# Minibinder variants against a bacterial pyridoxamine 5'-phosphate oxidase N-terminal domain-containing protein

The starting design is an 83-residue minibinder that lays its second helix against the target, a bacterial pyridoxamine 5'-phosphate oxidase N-terminal domain-containing protein.

Target sequence: MERLSVPPAIESRLRREWIAWFTTVRADGQPQPVPVWFLWEDGWFVIFSQPRTQKLRNIRANPRVSLHLNSDARGSEVVRFDGVAEIVPDGQPATAFPAMIEKYREGIRSLGMTPESFAREYSVQIRVRPTRLMHW

Starting design: MNYKIIIIIIKIIVTIIKDILTIIRKLKIKEIKNDDSLNDDDKAEKVEFVMLVTVGQQKNVQDEGDSEIEEVEKEEKKEKEKS

Here is the predicted structure of the unmutated complex.
Amino acid sequence: MERLSVPPAIESRLRREWIAWFTTVRADGQPQPVPVWFLWEDGWFVIFSQPRTQKLRNIRANPRVSLHLNSDARGSEVVRFDGVAEIVPDGQPATAFPAMIEKYREGIRSLGMTPESFAREYSVQIRVRPTRLMHW
Amino acid sequence: MNYKIIIIIIKIIVTIIKDILTIIRKLKIKEIKNDDSLNDDDKAEKVEFVMLVTVGQQKNVQDEGDSEIEEVEKEEKKEKEKS
């Protein structure tokens, strides 16, 4: 699968912004957007989840997902990705992604965690391959 | 004008607000965990949401405080250049 081209201004937002809205679909078809921390690395999104969450059940039933960034109140600066999610079997922990730890170091500290305890709590790696970008 | 005192006050206010947000996060998590109307999966999702929101609010408070300090430092520099 060829890598999606992402404009540099959007890549800058992906490196800087803390949350993305990750939409997964329940087995009954209900879309469920939730906020997540994420890393943009090598053309992929990397998300770490606690085990046994609804987003994991949704991905197992339907790997088609969406990610979008915050917009302002008037709907400008819209960035949305369509993508395919996978739960990585035996995936590397968050501590194996130095860029993730650096991006969220302040957030991890504010939760009263270390990188190691964060990796233990949020032990499930999700990777999302973007297939389409919509922005304006 | 005492620019150093202003900067100290901004830092104290930021610290207090962030500490209040930590307390709010802990109280909300306790309420979620004690809510017998929620199953374990709903509890975990709500706890994750509270954690993300309150940490983001703490970051916003810190960033706003840093911006205010930067403005105060600019005003101090302007006054020194006039003297």
């Amino acid at each position: 699968m060829e890598r999606l081209s992402v404009p540099p201004a959007i890549e800058s937002r992906l490196r800087r912004e803390w949350i993305a809205w990750f939409t997964t679909v329940r087995a009954d078809g209900q879309p469920q957007p939730v906020p997540v921390w994420f890393l943009w690395e090598d053309g992929w999104f990397v998300i770490f989840s606690q085990p046994r969450t609804q987003k994991l059940r949704n991905i197992r039933a339907n790997p088609r997902v969406s990610l979008h960034l915050n917009s302002d109140a008037r709907g400008s600066e819209v960035v949305r990705f369509d993508g395919v999610a996978e739960i990585v079997p035996d995936g590397q922990p968050a501590t194996a992604f130095p860029a993730m730890i650096e991006k969220y170091r302040e957030g991890i500290r504010s939760l009263g965690m270390t990188p190691e305890s964060f990796a233990r709590e949020y032990s499930v790696q999700i990777r999302v391959r973007p297939t389409r970008l919509m922005h304006w | 004008m005492n620019y150093k005192i202003i900067i100290i006050i901004i830092k104290i206010i930021v610290t207090i607000i962030k500490d209040i947000l930590t307390i709010i996060r802990k109280l909300k998590i306790k309420e979620i965990k004690n809510d017998d109307s929620l199953n374990d999966d709903d509890k975990a999702e709500k706890v994750e949401f509270v954690m993300l929101v309150t940490v983001g609010q703490q970051k916003n408070v810190q960033d706003e405080g840093d911006s205010e300090i930067e403005e105060v430092e600019k005003e101090e520099k302007k006054e020194k250049e006039k003297s």

Along that helix, binder F49, M51, L52 and V55 cover a largely nonpolar surface that includes target W18, P35, W37 and L111. Binder D41, E48 and K59 form salt bridges with target R57, K55 and E106, respectively, and R25 reaches in from the binder's first helix.

All structures and outcomes here are a model's predictions, plausible but untested by experiment. Each variant mutates the incumbent, the best design so far. Residues belong to the binder unless marked as the target's.

1. R25I lowers computed binding. The arginine hydrogen-bonds to the backbone of target S110 and rests against target L111, whereas the variant has no reliable placement. Isoleucine's shorter side chain cannot donate that bond, which may be the cause.

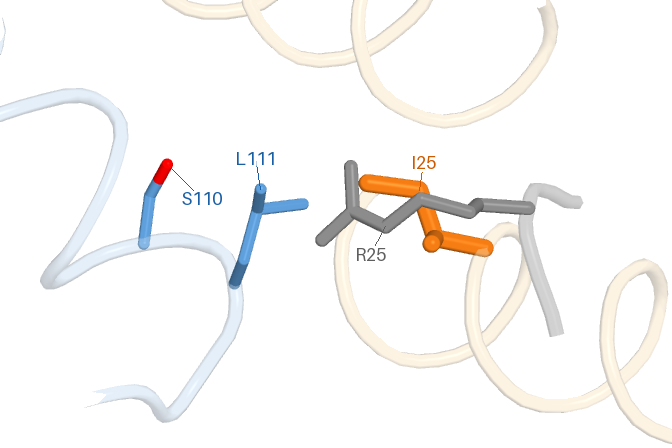
R25I beside target S110 and L111, with the old side chain gray, the new one orange and target residues blue. These views use one predicted model apiece and draw its polar contacts as dashes; the text counts only contacts that most of the models share.

2. With Q58E, computed binding goes down. Q58 only grazes target S110, so its contacts do little to explain why the model cannot place the glutamate variant with confidence.

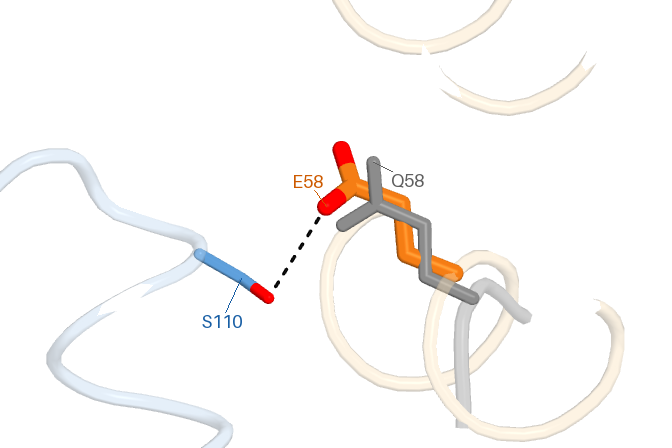
Q58E beside target S110.

3. K59Y sends computed binding down. The lysine lies against target W18 and pairs with target E106. Tyrosine replaces a flexible, charged chain with a bulky neutral ring, but the resulting pose is too uncertain to show which difference matters.

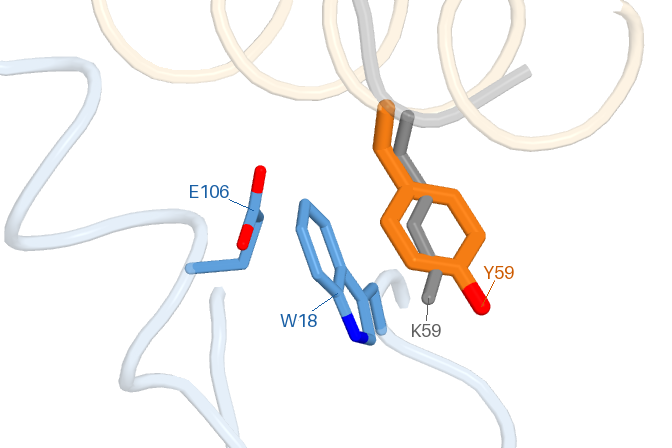
K59Y with target W18 and E106.

4. Computed binding falls with Q58L, and the model finds no dependable pose. Both an acidic and a hydrophobic replacement fare worse, suggesting that the neutral amide is useful beyond its faint contact with target S110.

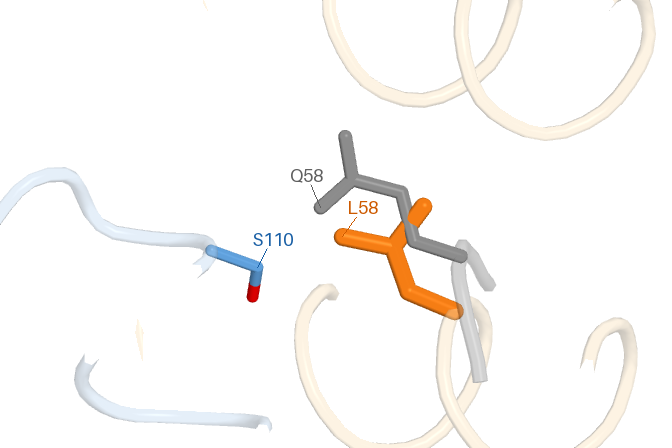
Q58L beside target S110.

5. E45V reduces computed binding and leaves the binder's placement unsettled. E45 has no consistent target partner in the starting design, so the contacts offer no explanation, though valine is generally less suited to a helix.

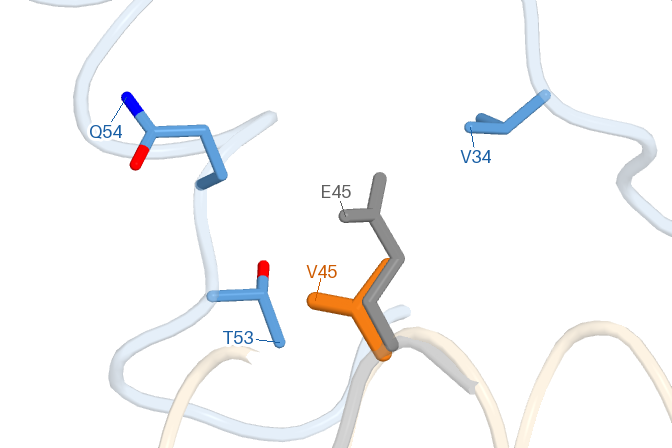
E45V near target V34, T53 and Q54.

6. R25M takes computed binding down, with no trustworthy pose. Methionine is long and flexible but, like isoleucine, cannot replace arginine's hydrogen bond to the backbone of target S110. Nonpolar contact with target L111 is probably not enough.

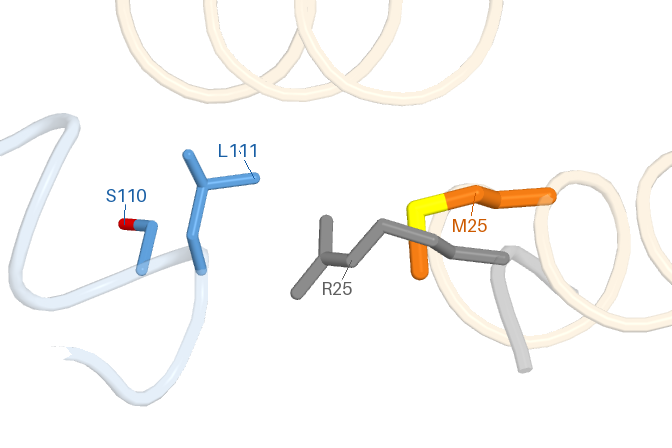
R25M with target S110 and L111.

7. G56Q raises computed binding, and the variant becomes the incumbent. Glycine hardly reaches target W18, while glutamine settles against target I19. The added contact, and perhaps a steadier helix, apparently outweigh the loss of the salt bridge between K59 and target E106.

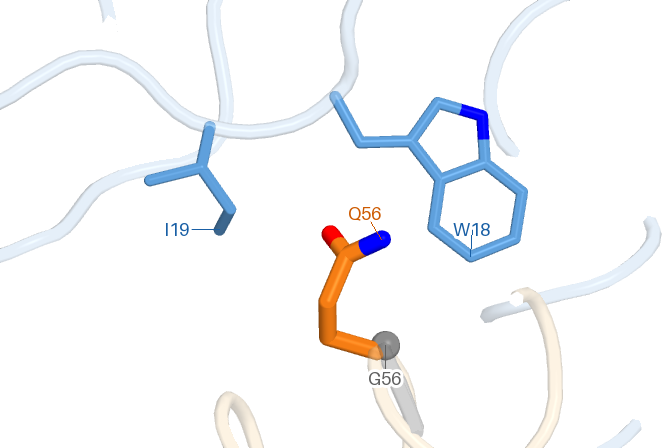
G56Q beside target W18 and I19.

8. With E45D, computed binding drops. The glutamate only brushes target V34, and the shorter aspartate gains a hydrogen bond to the backbone of target Q54, so the contacts do not account for the decline.

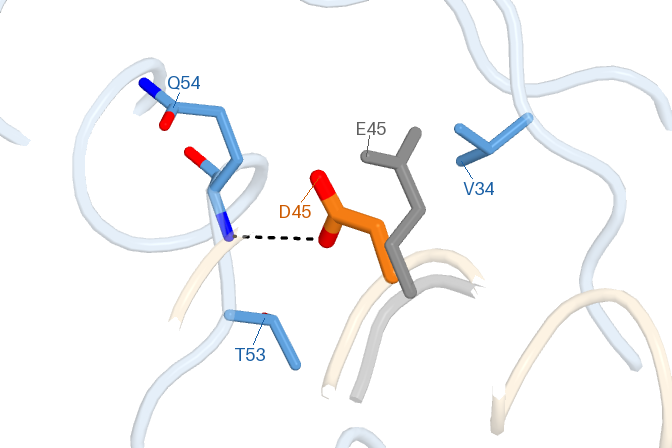
E45D near target V34, T53 and Q54.

9. Computed binding goes up sharply with M51Q, which joins G56Q in the incumbent. Glutamine keeps methionine's contact with target L111 and adds hydrogen bonds to target Q50, E121 and Y122. An amide probably suits this spot because polar groups border the leucine. Elsewhere, E45 and E48 gain hydrogen bonds to the backbone of target Q54 and Q50, respectively, and L52 exchanges contact with target P35 for target Y122.

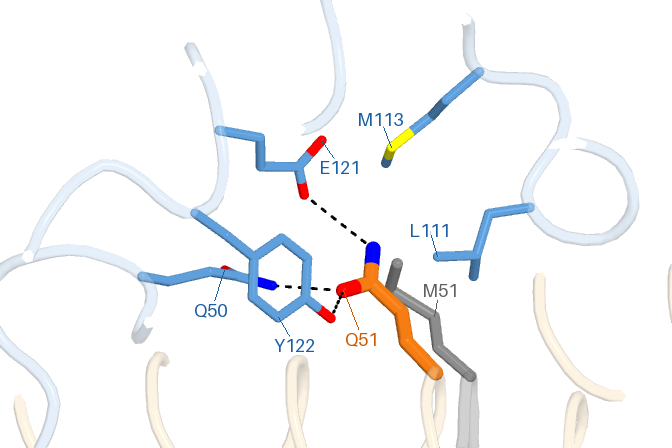
M51Q among target Q50, L111, M113, E121 and Y122.

10. D41A increases computed binding and is carried forward. Aspartate's salt bridge with target R57 disappears, but alanine sits against target Q54 and R57 and forms a backbone-to-backbone hydrogen bond with the former. D42 also gains a salt bridge with target R26. The smaller side chain may let the two backbones approach more closely.

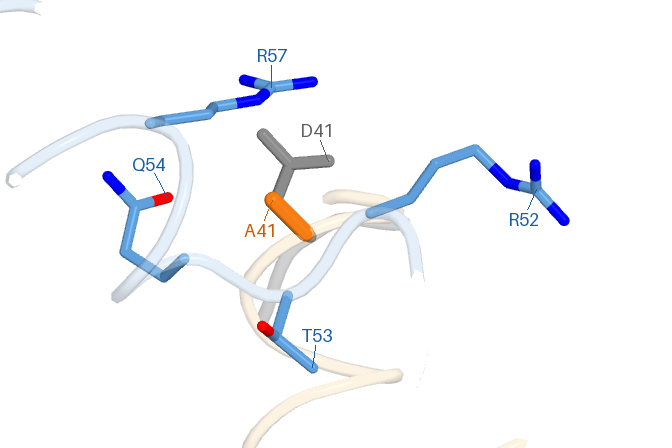
D41A with target R52, T53, Q54 and R57.

11. L52N brings computed binding down. Leucine nestles among target V36, W37 and Y122, while asparagine instead hydrogen-bonds to the backbone of target P35. That bond seems a poor trade for filling a hydrophobic patch.

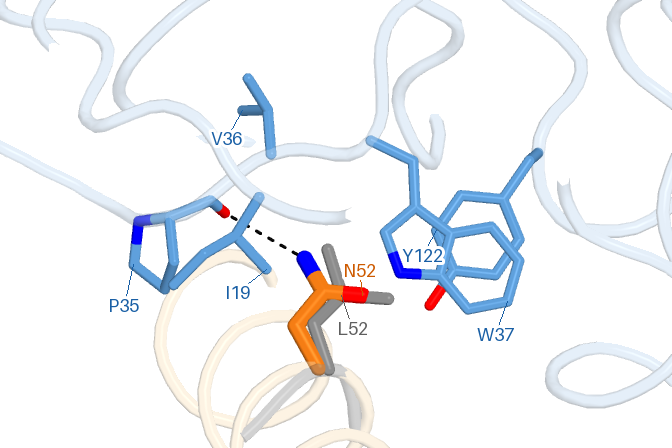
L52N among target P35, V36, W37 and Y122.

12. V47I leaves computed binding about level, so the incumbent stays. Both side chains only skim target Q50, and the extra carbon finds no new partner.

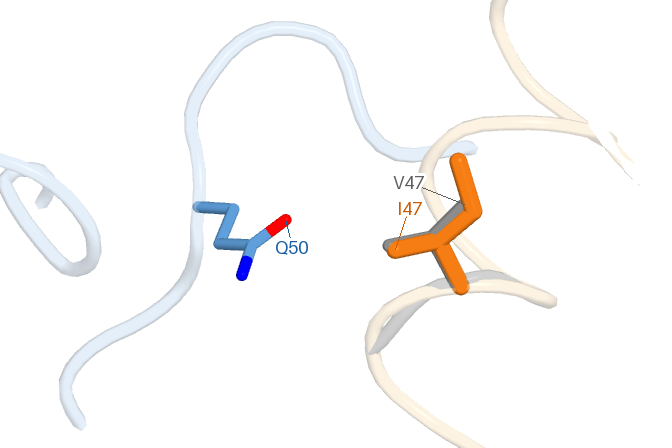
V47I beside target Q50.

13. Computed binding hardly moves with F49D, and the mutation is not kept. Phenylalanine lies against target W21 and P35, and aspartate against target V34 and P35. Tolerance of so different a residue suggests that the aromatic ring is dispensable.

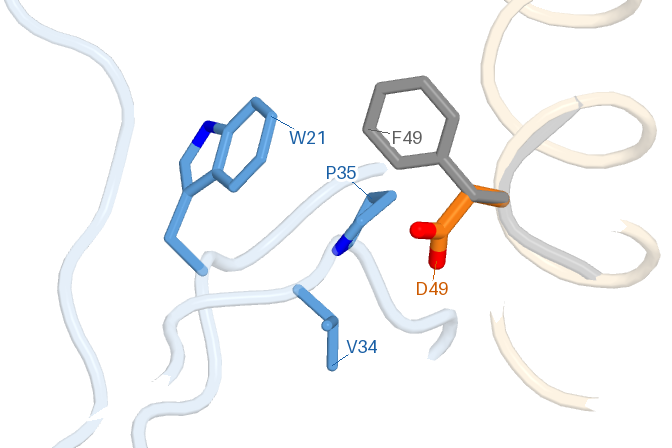
F49D with target W21, V34 and P35.

14. V55M drives computed binding far down. Valine fits among target W18, W37, G107, S110 and L111. Methionine keeps all of these but target W18, while L52 regains target P35. The size of the drop suggests a snug site that accommodates a compact side chain better than a long one.

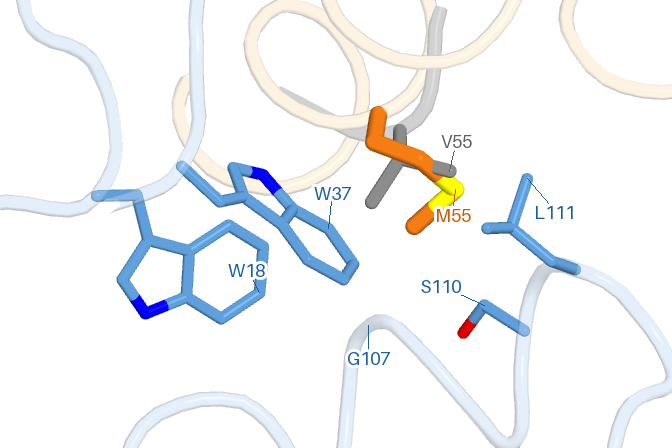
V55M among target W18, W37, G107, S110 and L111.

15. With Q51D, computed binding goes down. Aspartate retains the hydrogen bonds to target Q50 and Y122 and the contact with target L111. Meanwhile, R25 shifts its hydrogen bond from the backbone of target S110 to that of target L111, and E48 gains one to target S49. These contacts leave the loss unexplained, although partly burying a charge could be costly.

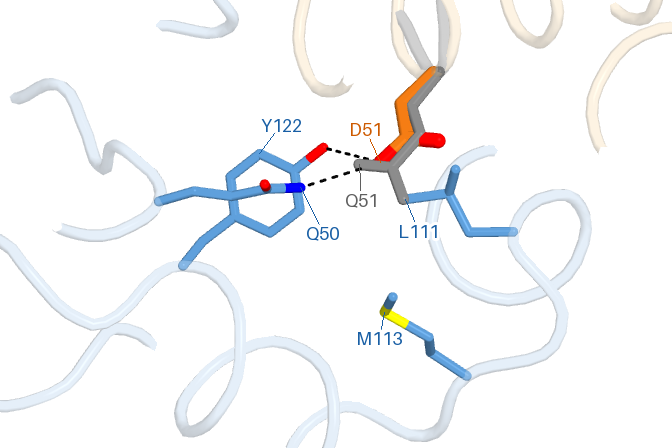
Q51D with target Q50, L111, M113 and Y122.

16. Computed binding falls steeply with E48I. Isoleucine still touches target Q50 and Y122 but gives up the salt bridge with target K55 and the hydrogen bond to the backbone of target Q50. Q51 also loses its bond to target Q50, and L52 its contact with target Y122, so the glutamate likely helps position its neighbors.

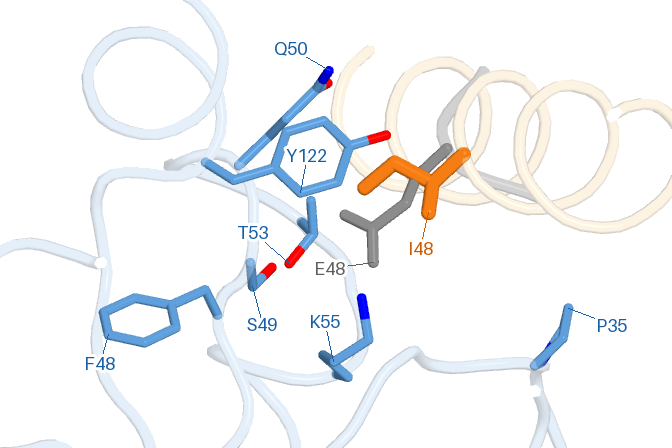
E48I with nearby target residues, including Q50, K55 and Y122.

17. E45Y lowers computed binding by a wide margin. In this incumbent, E45 tucks against target V34, T53 and K55, hydrogen-bonds to the backbone of target Q54 and K55, and forms a salt bridge with that lysine. Tyrosine keeps only target V34, and A41 loses its hold on target Q54 and R57. The ring probably cannot fit where the carboxylate sits.

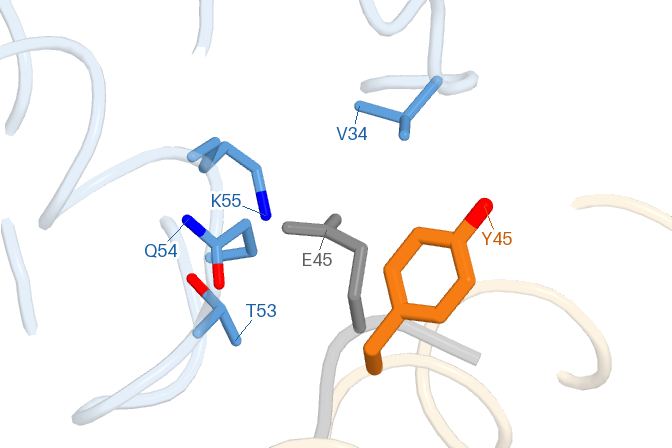
E45Y with target V34, T53, Q54 and K55.

18. With F49M, computed binding is essentially unchanged, and the incumbent stands. Methionine keeps the contact with target P35 and trades target W21 for target V34, while E48 gains a hydrogen bond to target S49. As with aspartate, position 49 appears permissive.

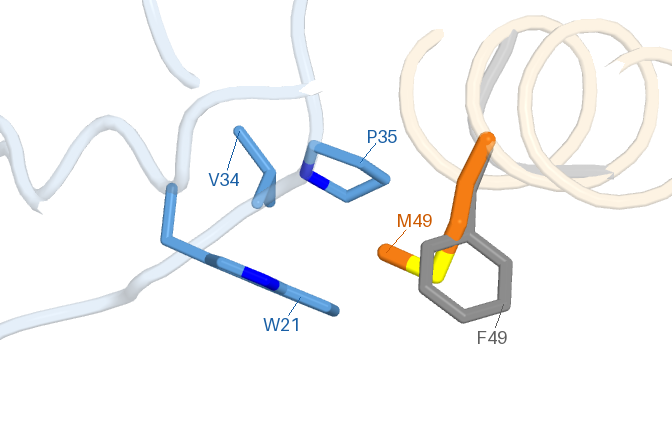
F49M with target W21, V34 and P35.

The best design overall is G56Q/M51Q/D41A. Its computed binding is far above that of the starting design, and its interface is predicted with confidence.

Final design: MNYKIIIIIIKIIVTIIKDILTIIRKLKIKEIKNDDSLNDADKAEKVEFVQLVTVQQQKNVQDEGDSEIEEVEKEEKKEKEKS

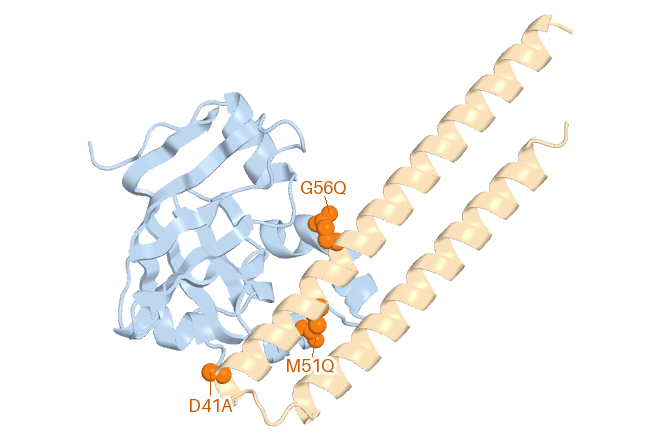
The final complex, with the target pale blue, the binder pale orange and the side chains of G56Q/M51Q/D41A as orange spheres.

Against this target, the predictions favor a helix that combines a polar anchor with a close hydrophobic fit. Glutamates at binder positions 45 and 48 supply the anchor, pairing with target K55 and bonding to the nearby backbone. A small alanine at 41 and a neutral glutamine at 51 extend that network, the glutamine giving the largest computed gain. Leucine at 52 and a compact valine at 55 fill the surface around target W37, and glutamine at 56 reaches target I19.

The predictions also favor keeping R25, Q58 and K59, although their replacements give uncertain poses that reveal little about why. Positions 47 and 49 tolerate the mutations tried. The changes to avoid, by these predictions, are replacing either anchoring glutamate, putting aspartate at 51, making 52 polar and lengthening 55. Not every salt bridge needs protecting: computed binding goes up in variants that surrender those with target R57 and E106 while gaining other contacts.